Scientist: The target is a DUF6314 family protein from Rhodobacterales.

Target sequence: MSAFQGRWLFRRQVCDSNGVVTARAEGTLSFTPDRDGLEAMEISDLRLPGQAPIRGERRTLWRQDGAGIAVFFGDGRPFHRFDPSAEQPGARHDCAPDLYRVIYDFSAWPIWSSCWRVTGPRKDYVMRSRHARDSAALASDGESGQDKKNRQETWEWPEQ

Starting nanobody, numbered sequentially: EVQLVESGGGLVQPGGSLRLSCAASGVTFDNYVMGWFRQAPGKGREFVATHLWYNKEQRTNYADSVKGRFTISRDNAGNSVYLQMNSLRAEDTAVYYCLFLGLSPGNGLLVNLYWGQGTQVTVSS

A model of the two together, with the target as the first chain:
């Protein structure tokens, strides 16, 4: 679990069942110590087609659970559990009538990804995210405005 | 159970007006986007308009093809959004779909994206 600690850059794509991109996002995911686990704080710029970015924030709590990791919503309700050492790390979260399923890929660590498949009466989409370490966080506190501008100008979907 | 119910579609002559409604239920109205996409026969689904409600502020946005003709608005009491479509053209003929996108931080890493069933708009003389 400690291997997640720190700040990650991510890129995300939301596609419907026909492969049409309905939303894109990019931002940071920061894992900080919280009690006997980690707090995961996501800060994102979400883009719908033809839109200026919408800033979003998402918080989850990660807890060691044997060989696995139990993930909770920010208010402490259970979300899902996965084993990061499994051959195909994944989970299922039932939220009737919808079903959320995830597959993680840690095979190229420290680059890692998640793929959520969401199905229900009015939902059928896939959300793919790719994460890499934020080298600016490793180097210390400064990030220039040019670096932020360059990151946004070079936004590309990760190959997945 | 989440439901998005569109209404107000129909047949109208070029230059006419229609008002679409989308009523949402079973969702949390904290921080969210509601809006409209459309799909013409043989084409992909395209963006029309969005209404953002975030931290008690609102922001609207429109596709270039509809700016100045279409207006999106919100009704807090009905948990609804509306699309006023004026100066309609033949190229506005499509099925119009309501979208709800929840932006709640408590949902973790997931996007809460819902689509309505669609309402037909036909602009023909």
């Amino acid at each position: 679990m400690s291997a997640f600690q720190g700040r990650w850059l991510f890129r995300r794509q939301v596609c419907d069942s026909n492969g049409v991109v309905t939303a894109r996002a990019e931002g940071t995911l920061s894992f900080t110590p919280d009690r006997d686990g980690l707090e995961a704080m996501e800060i994102s710029d979400l883009r719908l087609p033809g839109q200026a970015p919408i800033r979003g924030e998402r918080r989850t709590l990660w807890r060691q659970d044997g060989a696995g990791i139990a993930v909770f919503f920010g208010d402490g309700r259970p979300f899902h559990r996965f084993d990061p050492s499994a051959e195909q790390p994944g989970a299922r979260h039932d939220c009737a009538p919808d079903l959320y399923r995830v597959i993680y890929d840690f095979s190229a660590w420290p680059i890692w990804s998640s793929c959520w498949r969401v199905t229900g009466p009015r939902k059928d989409y896939v959300m793919r995210s790719r994460h890499a370490r934020d080298s600016a966080a490793l180097a210390s506190d400064g990030e220039s405005g040019q670096d932020k501008k360059n990151r946004q100008e070079t936004w590309e979907w990760p190959e997945q | 159970e989440v439901q998005l119910v569109e209404s107000g579609g129909g047949l109208v002559q070029p230059g006419g007006s229609l008002r679409l409604s989308c009523a949402a239920s079973g969702v949390t109205f904290d921080n969210y986007v509601m809006g409209w996409f459309r799909q013409a026969p043989g084409k992909g689904r395209e963006f029309v308009a969005t209404h953002l409600w975030y931290n008690k502020e609102q922001r609207t946005n429109y596709a270039d093809s509809v700016k100045g003709r279409f207006t999106i608005s919100r009704d807090n009491a009905g948990n609804s959004v509306y699309l006023q479509m004026n100066s309609l053209r033949a190229e506005d003929t499509a099925v119009y779909y309501c979208l709800f996108l929840g932006l709640s931080p408590g949902n973790g890493l997931l996007v809460n994206l819902y689509w309505g069933q669609g309402t037909q708009v036909t602009v023909s003389s």

All structures and binding effects here are estimated by modeling, and none has been measured.

Is L110->M in the binder's CDR3 bad news for binding?

Colleague: No, predicted binding rises. L110 lay against the target's F79, Y100 and W116, with a backbone hydrogen bond to R58. Methionine keeps Y100 and W116 and reaches M127, while binder L109 takes up leucine's old contacts. The gain may come from this loop rearrangement. This becomes the working design.

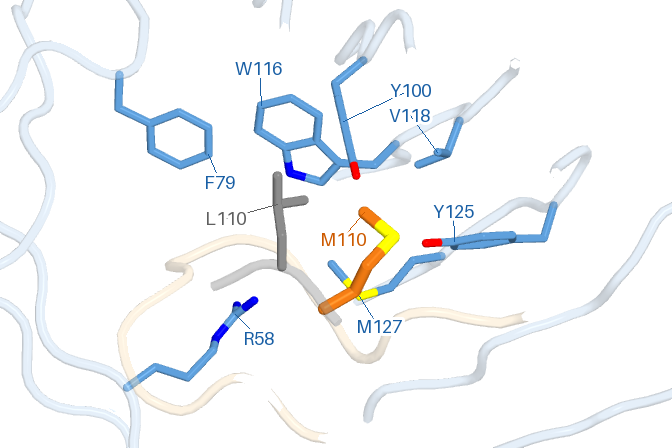
L110->M near target Y100, W116 and M127, with the old side chain gray, the new one orange and target residues blue. Each close-up shows one of several predicted models, with close polar atoms joined by dashes; the text follows the consensus of the predictions, so the two can differ.

Scientist: Does L109->D raise, lower or preserve binding?

Colleague: It lowers predicted binding sharply. This CDR3 leucine rests on the target's F79, Y100 and W116, and with aspartate the model finds no reliable binding arrangement. Burying a charge among aromatic rings is probably too costly.

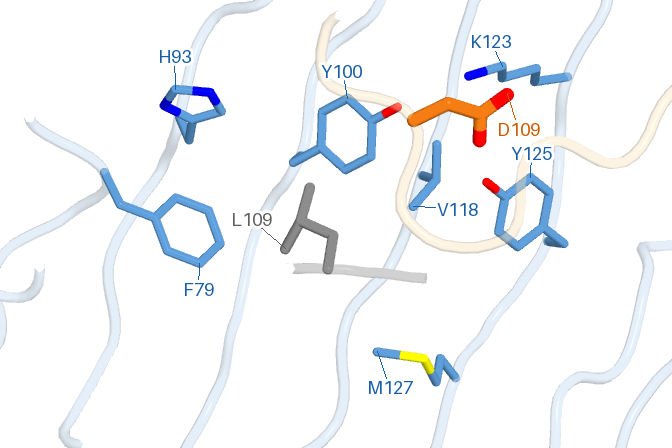
L109->D laid onto the earlier pose, near target F79, Y100 and Y125.

Scientist: Suppose we introduce P105->L + G106->E. What happens?

Colleague: Predicted binding decreases greatly. These CDR3 residues only grazed the target's E57 and F73. Leucine finds no lasting partner, and glutamate just brushes target R77. Proline and glycine may matter for the loop's shape, though their effects can't be separated.

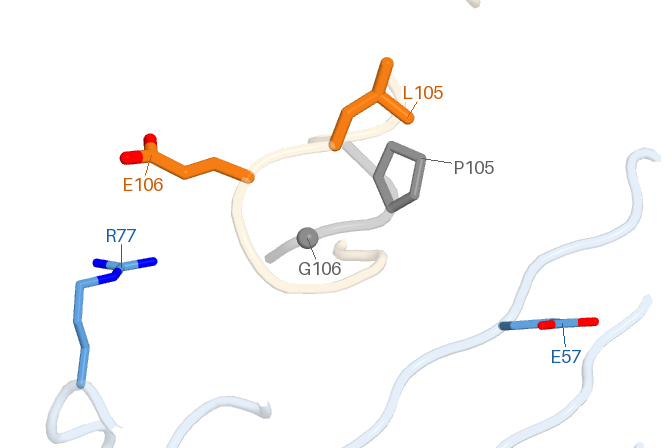
P105->L + G106->E with target E57 and R77.

Scientist: True or false: Y54->F + R59->Y makes a weaker binder.

Colleague: True, it is predicted to be weaker. In CDR2, phenylalanine keeps tyrosine's packing against target I54 but lacks the hydroxyl that bonded to the backbone of target R55. Tyrosine at 59 loses arginine's hydrogen bonds to target Q51 and A52. Either loss could be responsible.

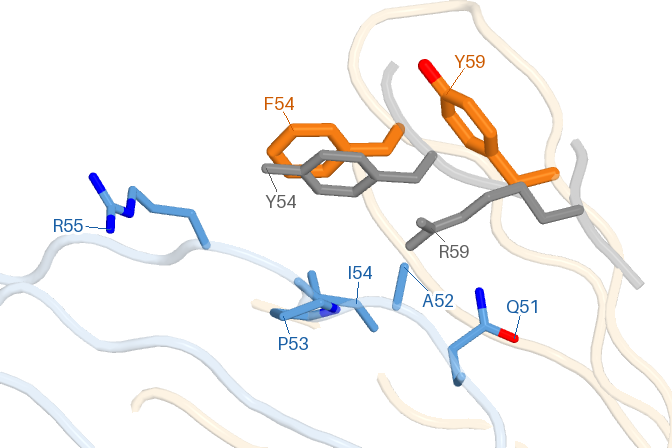
Y54->F + R59->Y beside target Q51, A52, I54 and R55.

Scientist: Does binding survive Y114->K intact?

Colleague: No, it weakens drastically in the prediction. This CDR3 tyrosine leans on the target's R122 and K123, and the lysine variant has no dependable pose. It likely trades a useful ring for repulsion between positive charges.

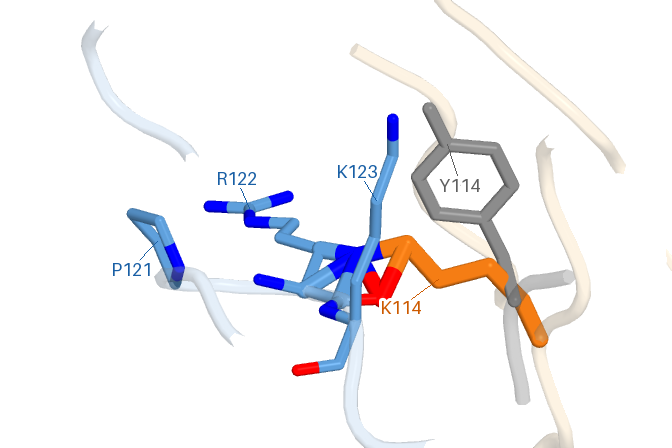
Y114->K next to target R122 and K123.

Scientist: Would you expect L52->N + N112->D to bind less well than the working design?

Colleague: Yes, much weaker binding is expected. L52 in CDR2 touched target Q51, and N112 in CDR3 hydrogen-bonded to target K123; now no convincing complex forms. Aspartate might seem to suit that lysine, but the pairing can't show which substitution does the harm.

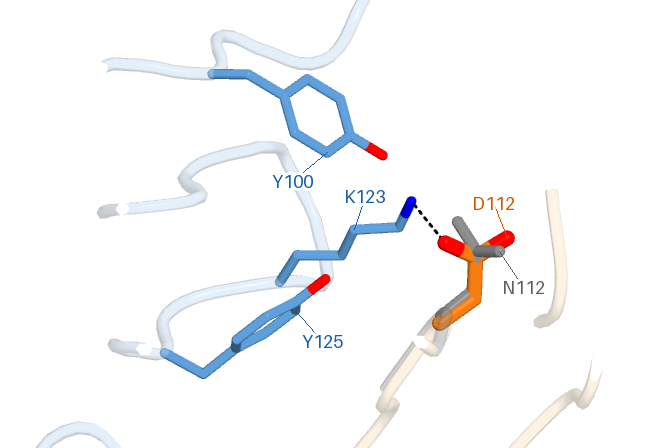
N112->D near target Y100, K123 and Y125.

Scientist: Is R59->V bad news, then?

Colleague: No, predicted binding is about the same. Valine gives up the hydrogen bonds to target Q51 and A52 and only skims Q51. Those bonds appear dispensable, which points suspicion toward Y54->F in the earlier pair, although valine and tyrosine needn't behave alike. The working design keeps R59.

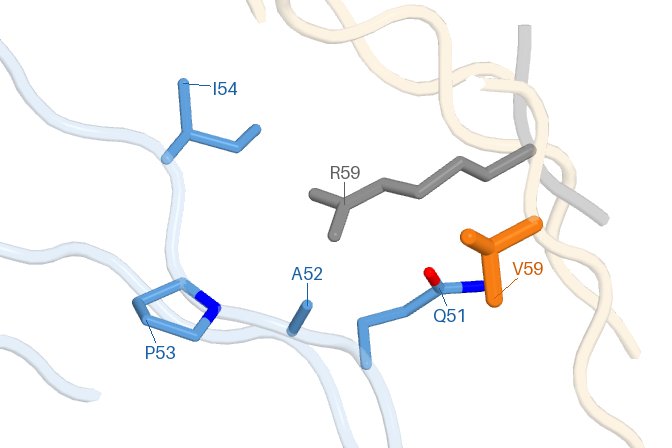
R59->V alongside target Q51, A52 and P53.

Scientist: Does L109->F raise, lower or preserve binding?

Colleague: It lowers predicted binding greatly. Phenylalanine ends up on target L46, losing leucine's contacts with F79, Y100 and W116 and its backbone bond to R58. Hydrophobicity alone seems insufficient here, and the rigid ring may not fit.

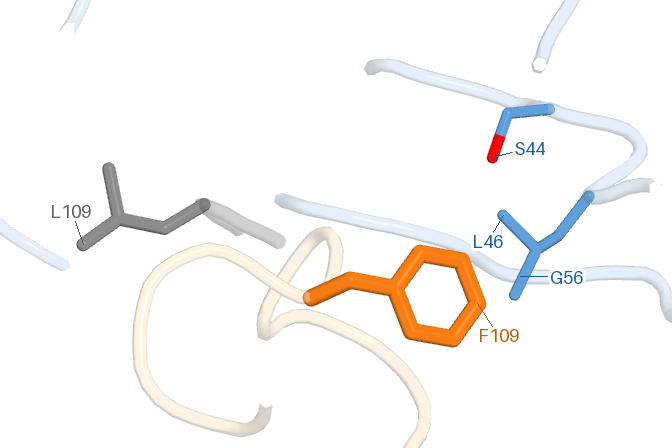
L109->F with the old binder laid onto the new pose, near target S44, L46 and G56.

Scientist: What happens if we introduce Y54->Q + G108->Q?

Colleague: Modeled binding falls a long way. Glutamine at 54 hardly reaches target I54 and loses the bond to R55. In CDR3, Q108 meets target F73, but glycine's backbone bond to R58 is gone. Both losses could contribute.

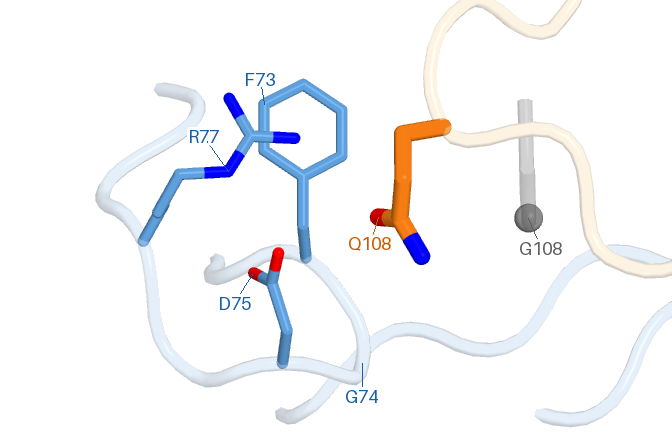
G108->Q with the old binder laid onto the new pose, near target F73 and R77.

Scientist: True or false: L101->S weakens the binder.

Colleague: True, and the predicted drop is large. This CDR3 leucine nestles against the target's T22, L48 and P49. With serine no pose is trustworthy, presumably because a small polar side chain leaves that largely nonpolar patch uncovered.

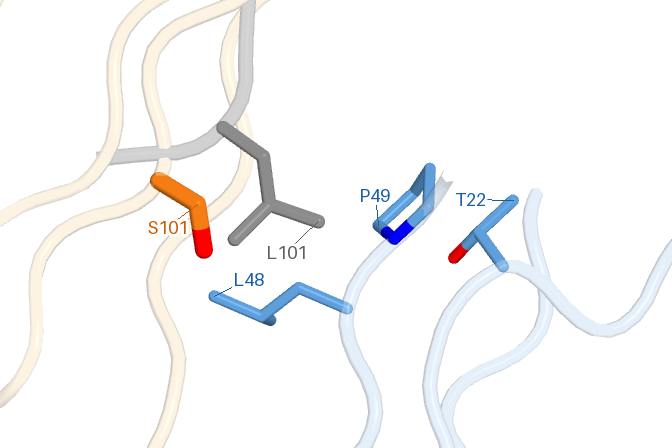
L101->S facing target T22, L48 and P49.

Scientist: Does binding survive Y54->E + L101->Q?

Colleague: No, predicted binding weakens severely, and the model can't place the binder with confidence. The ring against target I54 and the leucine against L48 and P49 both give way to polar groups. That fits a need for nonpolar contact, without isolating either position.

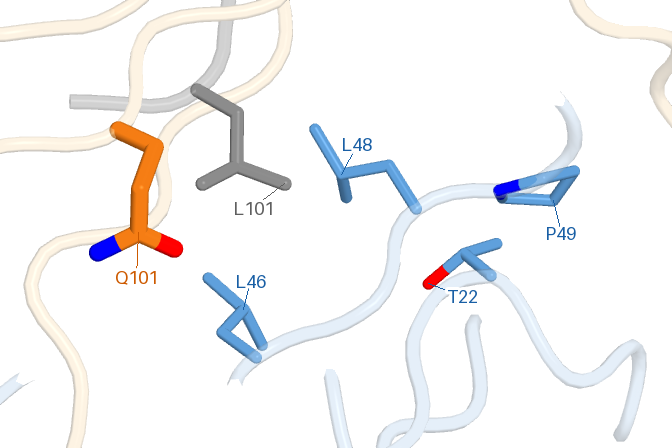
L101->Q near target T22, L46, L48 and P49.

Scientist: Would you anticipate weaker binding from L101->I + N112->S?

Colleague: No, better binding is predicted. Isoleucine keeps the contacts with target T22, L48 and P49. Serine drops the hydrogen bond to target K123 and only lightly touches it, Y100 and Y125. The contacts don't explain the gain, and neither substitution can take sole credit. Both enter the working design.

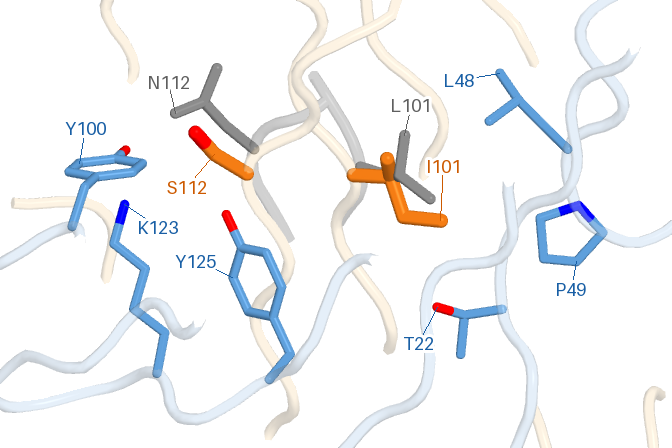
L101->I + N112->S with target T22, L48, P49, Y100, K123 and Y125.

Scientist: Is L103->V bad news for binding?

Colleague: No, predicted binding rises. This CDR3 position switches from target L48 to L46. Binder G108 regains its backbone bond to target R58, and L109 packs against Y100 and W116 again. The shorter side chain may let the loop settle better. The working design takes V103.

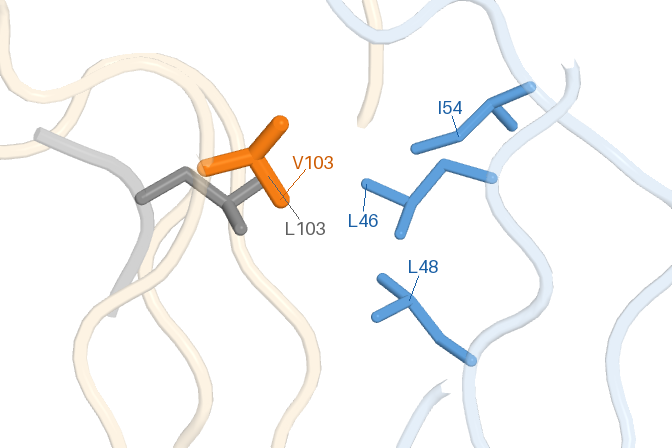
L103->V among target L46, L48 and I54.

Scientist: Does Y54->L raise, lower or preserve binding?

Colleague: It lowers predicted binding steeply. Leucine still touches target I54 but cannot hydrogen-bond to R55 as tyrosine did. Binder G108 also loses its bond to target R58. Nonpolar contact alone appears inadequate at 54.

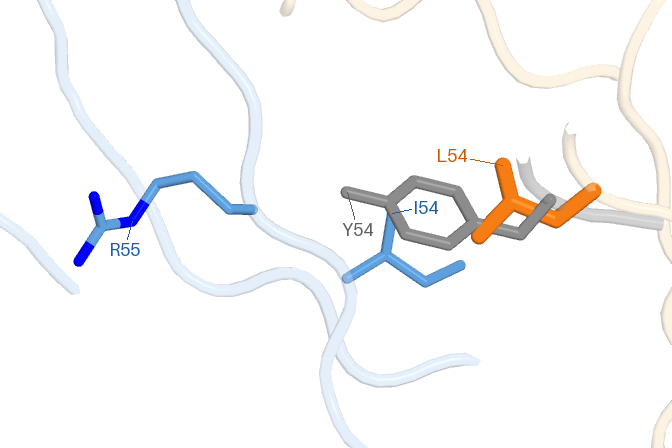
Y54->L beside target I54 and R55.

Scientist: And if we introduce Y54->V?

Colleague: Predicted binding decreases heavily. Valine also retains target I54 and loses the R55 bond, while binder L109 leaves target Y100 and W116. Every replacement at 54 lacks that bond, suggesting that tyrosine's ring and hydroxyl work together.

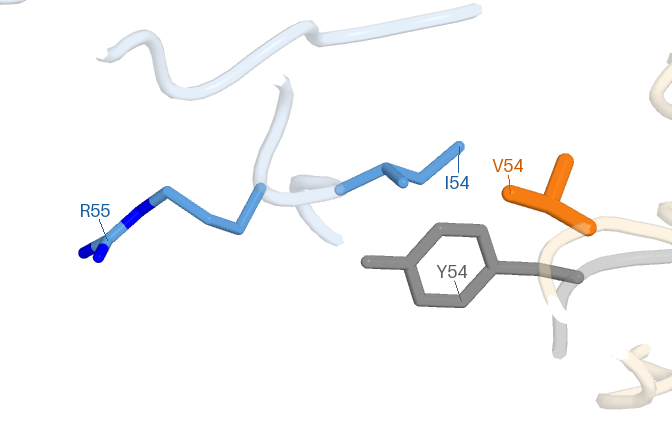
Y54->V beside target I54 and R55.

Scientist: Which design comes out best overall?

Colleague: The one carrying L101->I + L103->V + L110->M + N112->S, all in CDR3. It is predicted to bind far better than the start, with a confidently modeled interface.

Its sequence: EVQLVESGGGLVQPGGSLRLSCAASGVTFDNYVMGWFRQAPGKGREFVATHLWYNKEQRTNYADSVKGRFTISRDNAGNSVYLQMNSLRAEDTAVYYCLFIGVSPGNGLMVSLYWGQGTQVTVSS

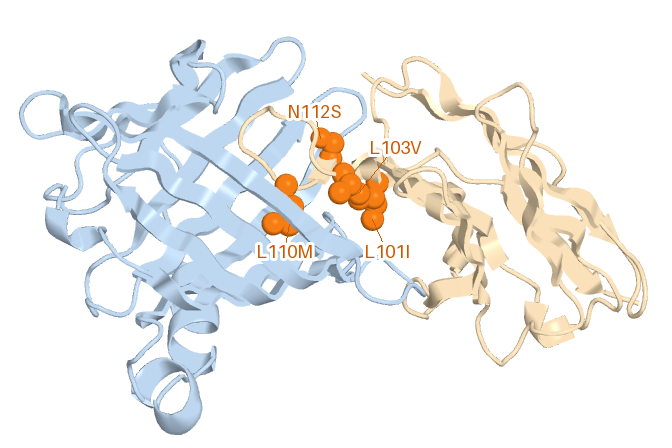
The final complex, with the target pale blue, the binder pale orange and the side chains that differ from the start as orange spheres.

Scientist: So what does this target want from a binder?

Colleague: The predictions favor a hydrophobic CDR3 with well-fitted side chains. That means isoleucine or leucine at 101 against target T22, L48 and P49, valine at 103 against L46, and leucine at 109 against Y100 and W116. Methionine is favored at 110, where it finally rests on target L46 and G56. Binder G108 and V111 add backbone hydrogen bonds to target R58 and Y125.

They also favor tyrosine at 54, for target I54 and the R55 backbone, and at 114, beside target K123. Position 59 tolerates valine, and serine at 112 works alongside I101.

They argue against polar residues at 101, aspartate or phenylalanine at 109, lysine at 114 and replacing Y54. Binder L52, P105, G106 and G108 changed only in pairs, so the case for keeping each is less certain.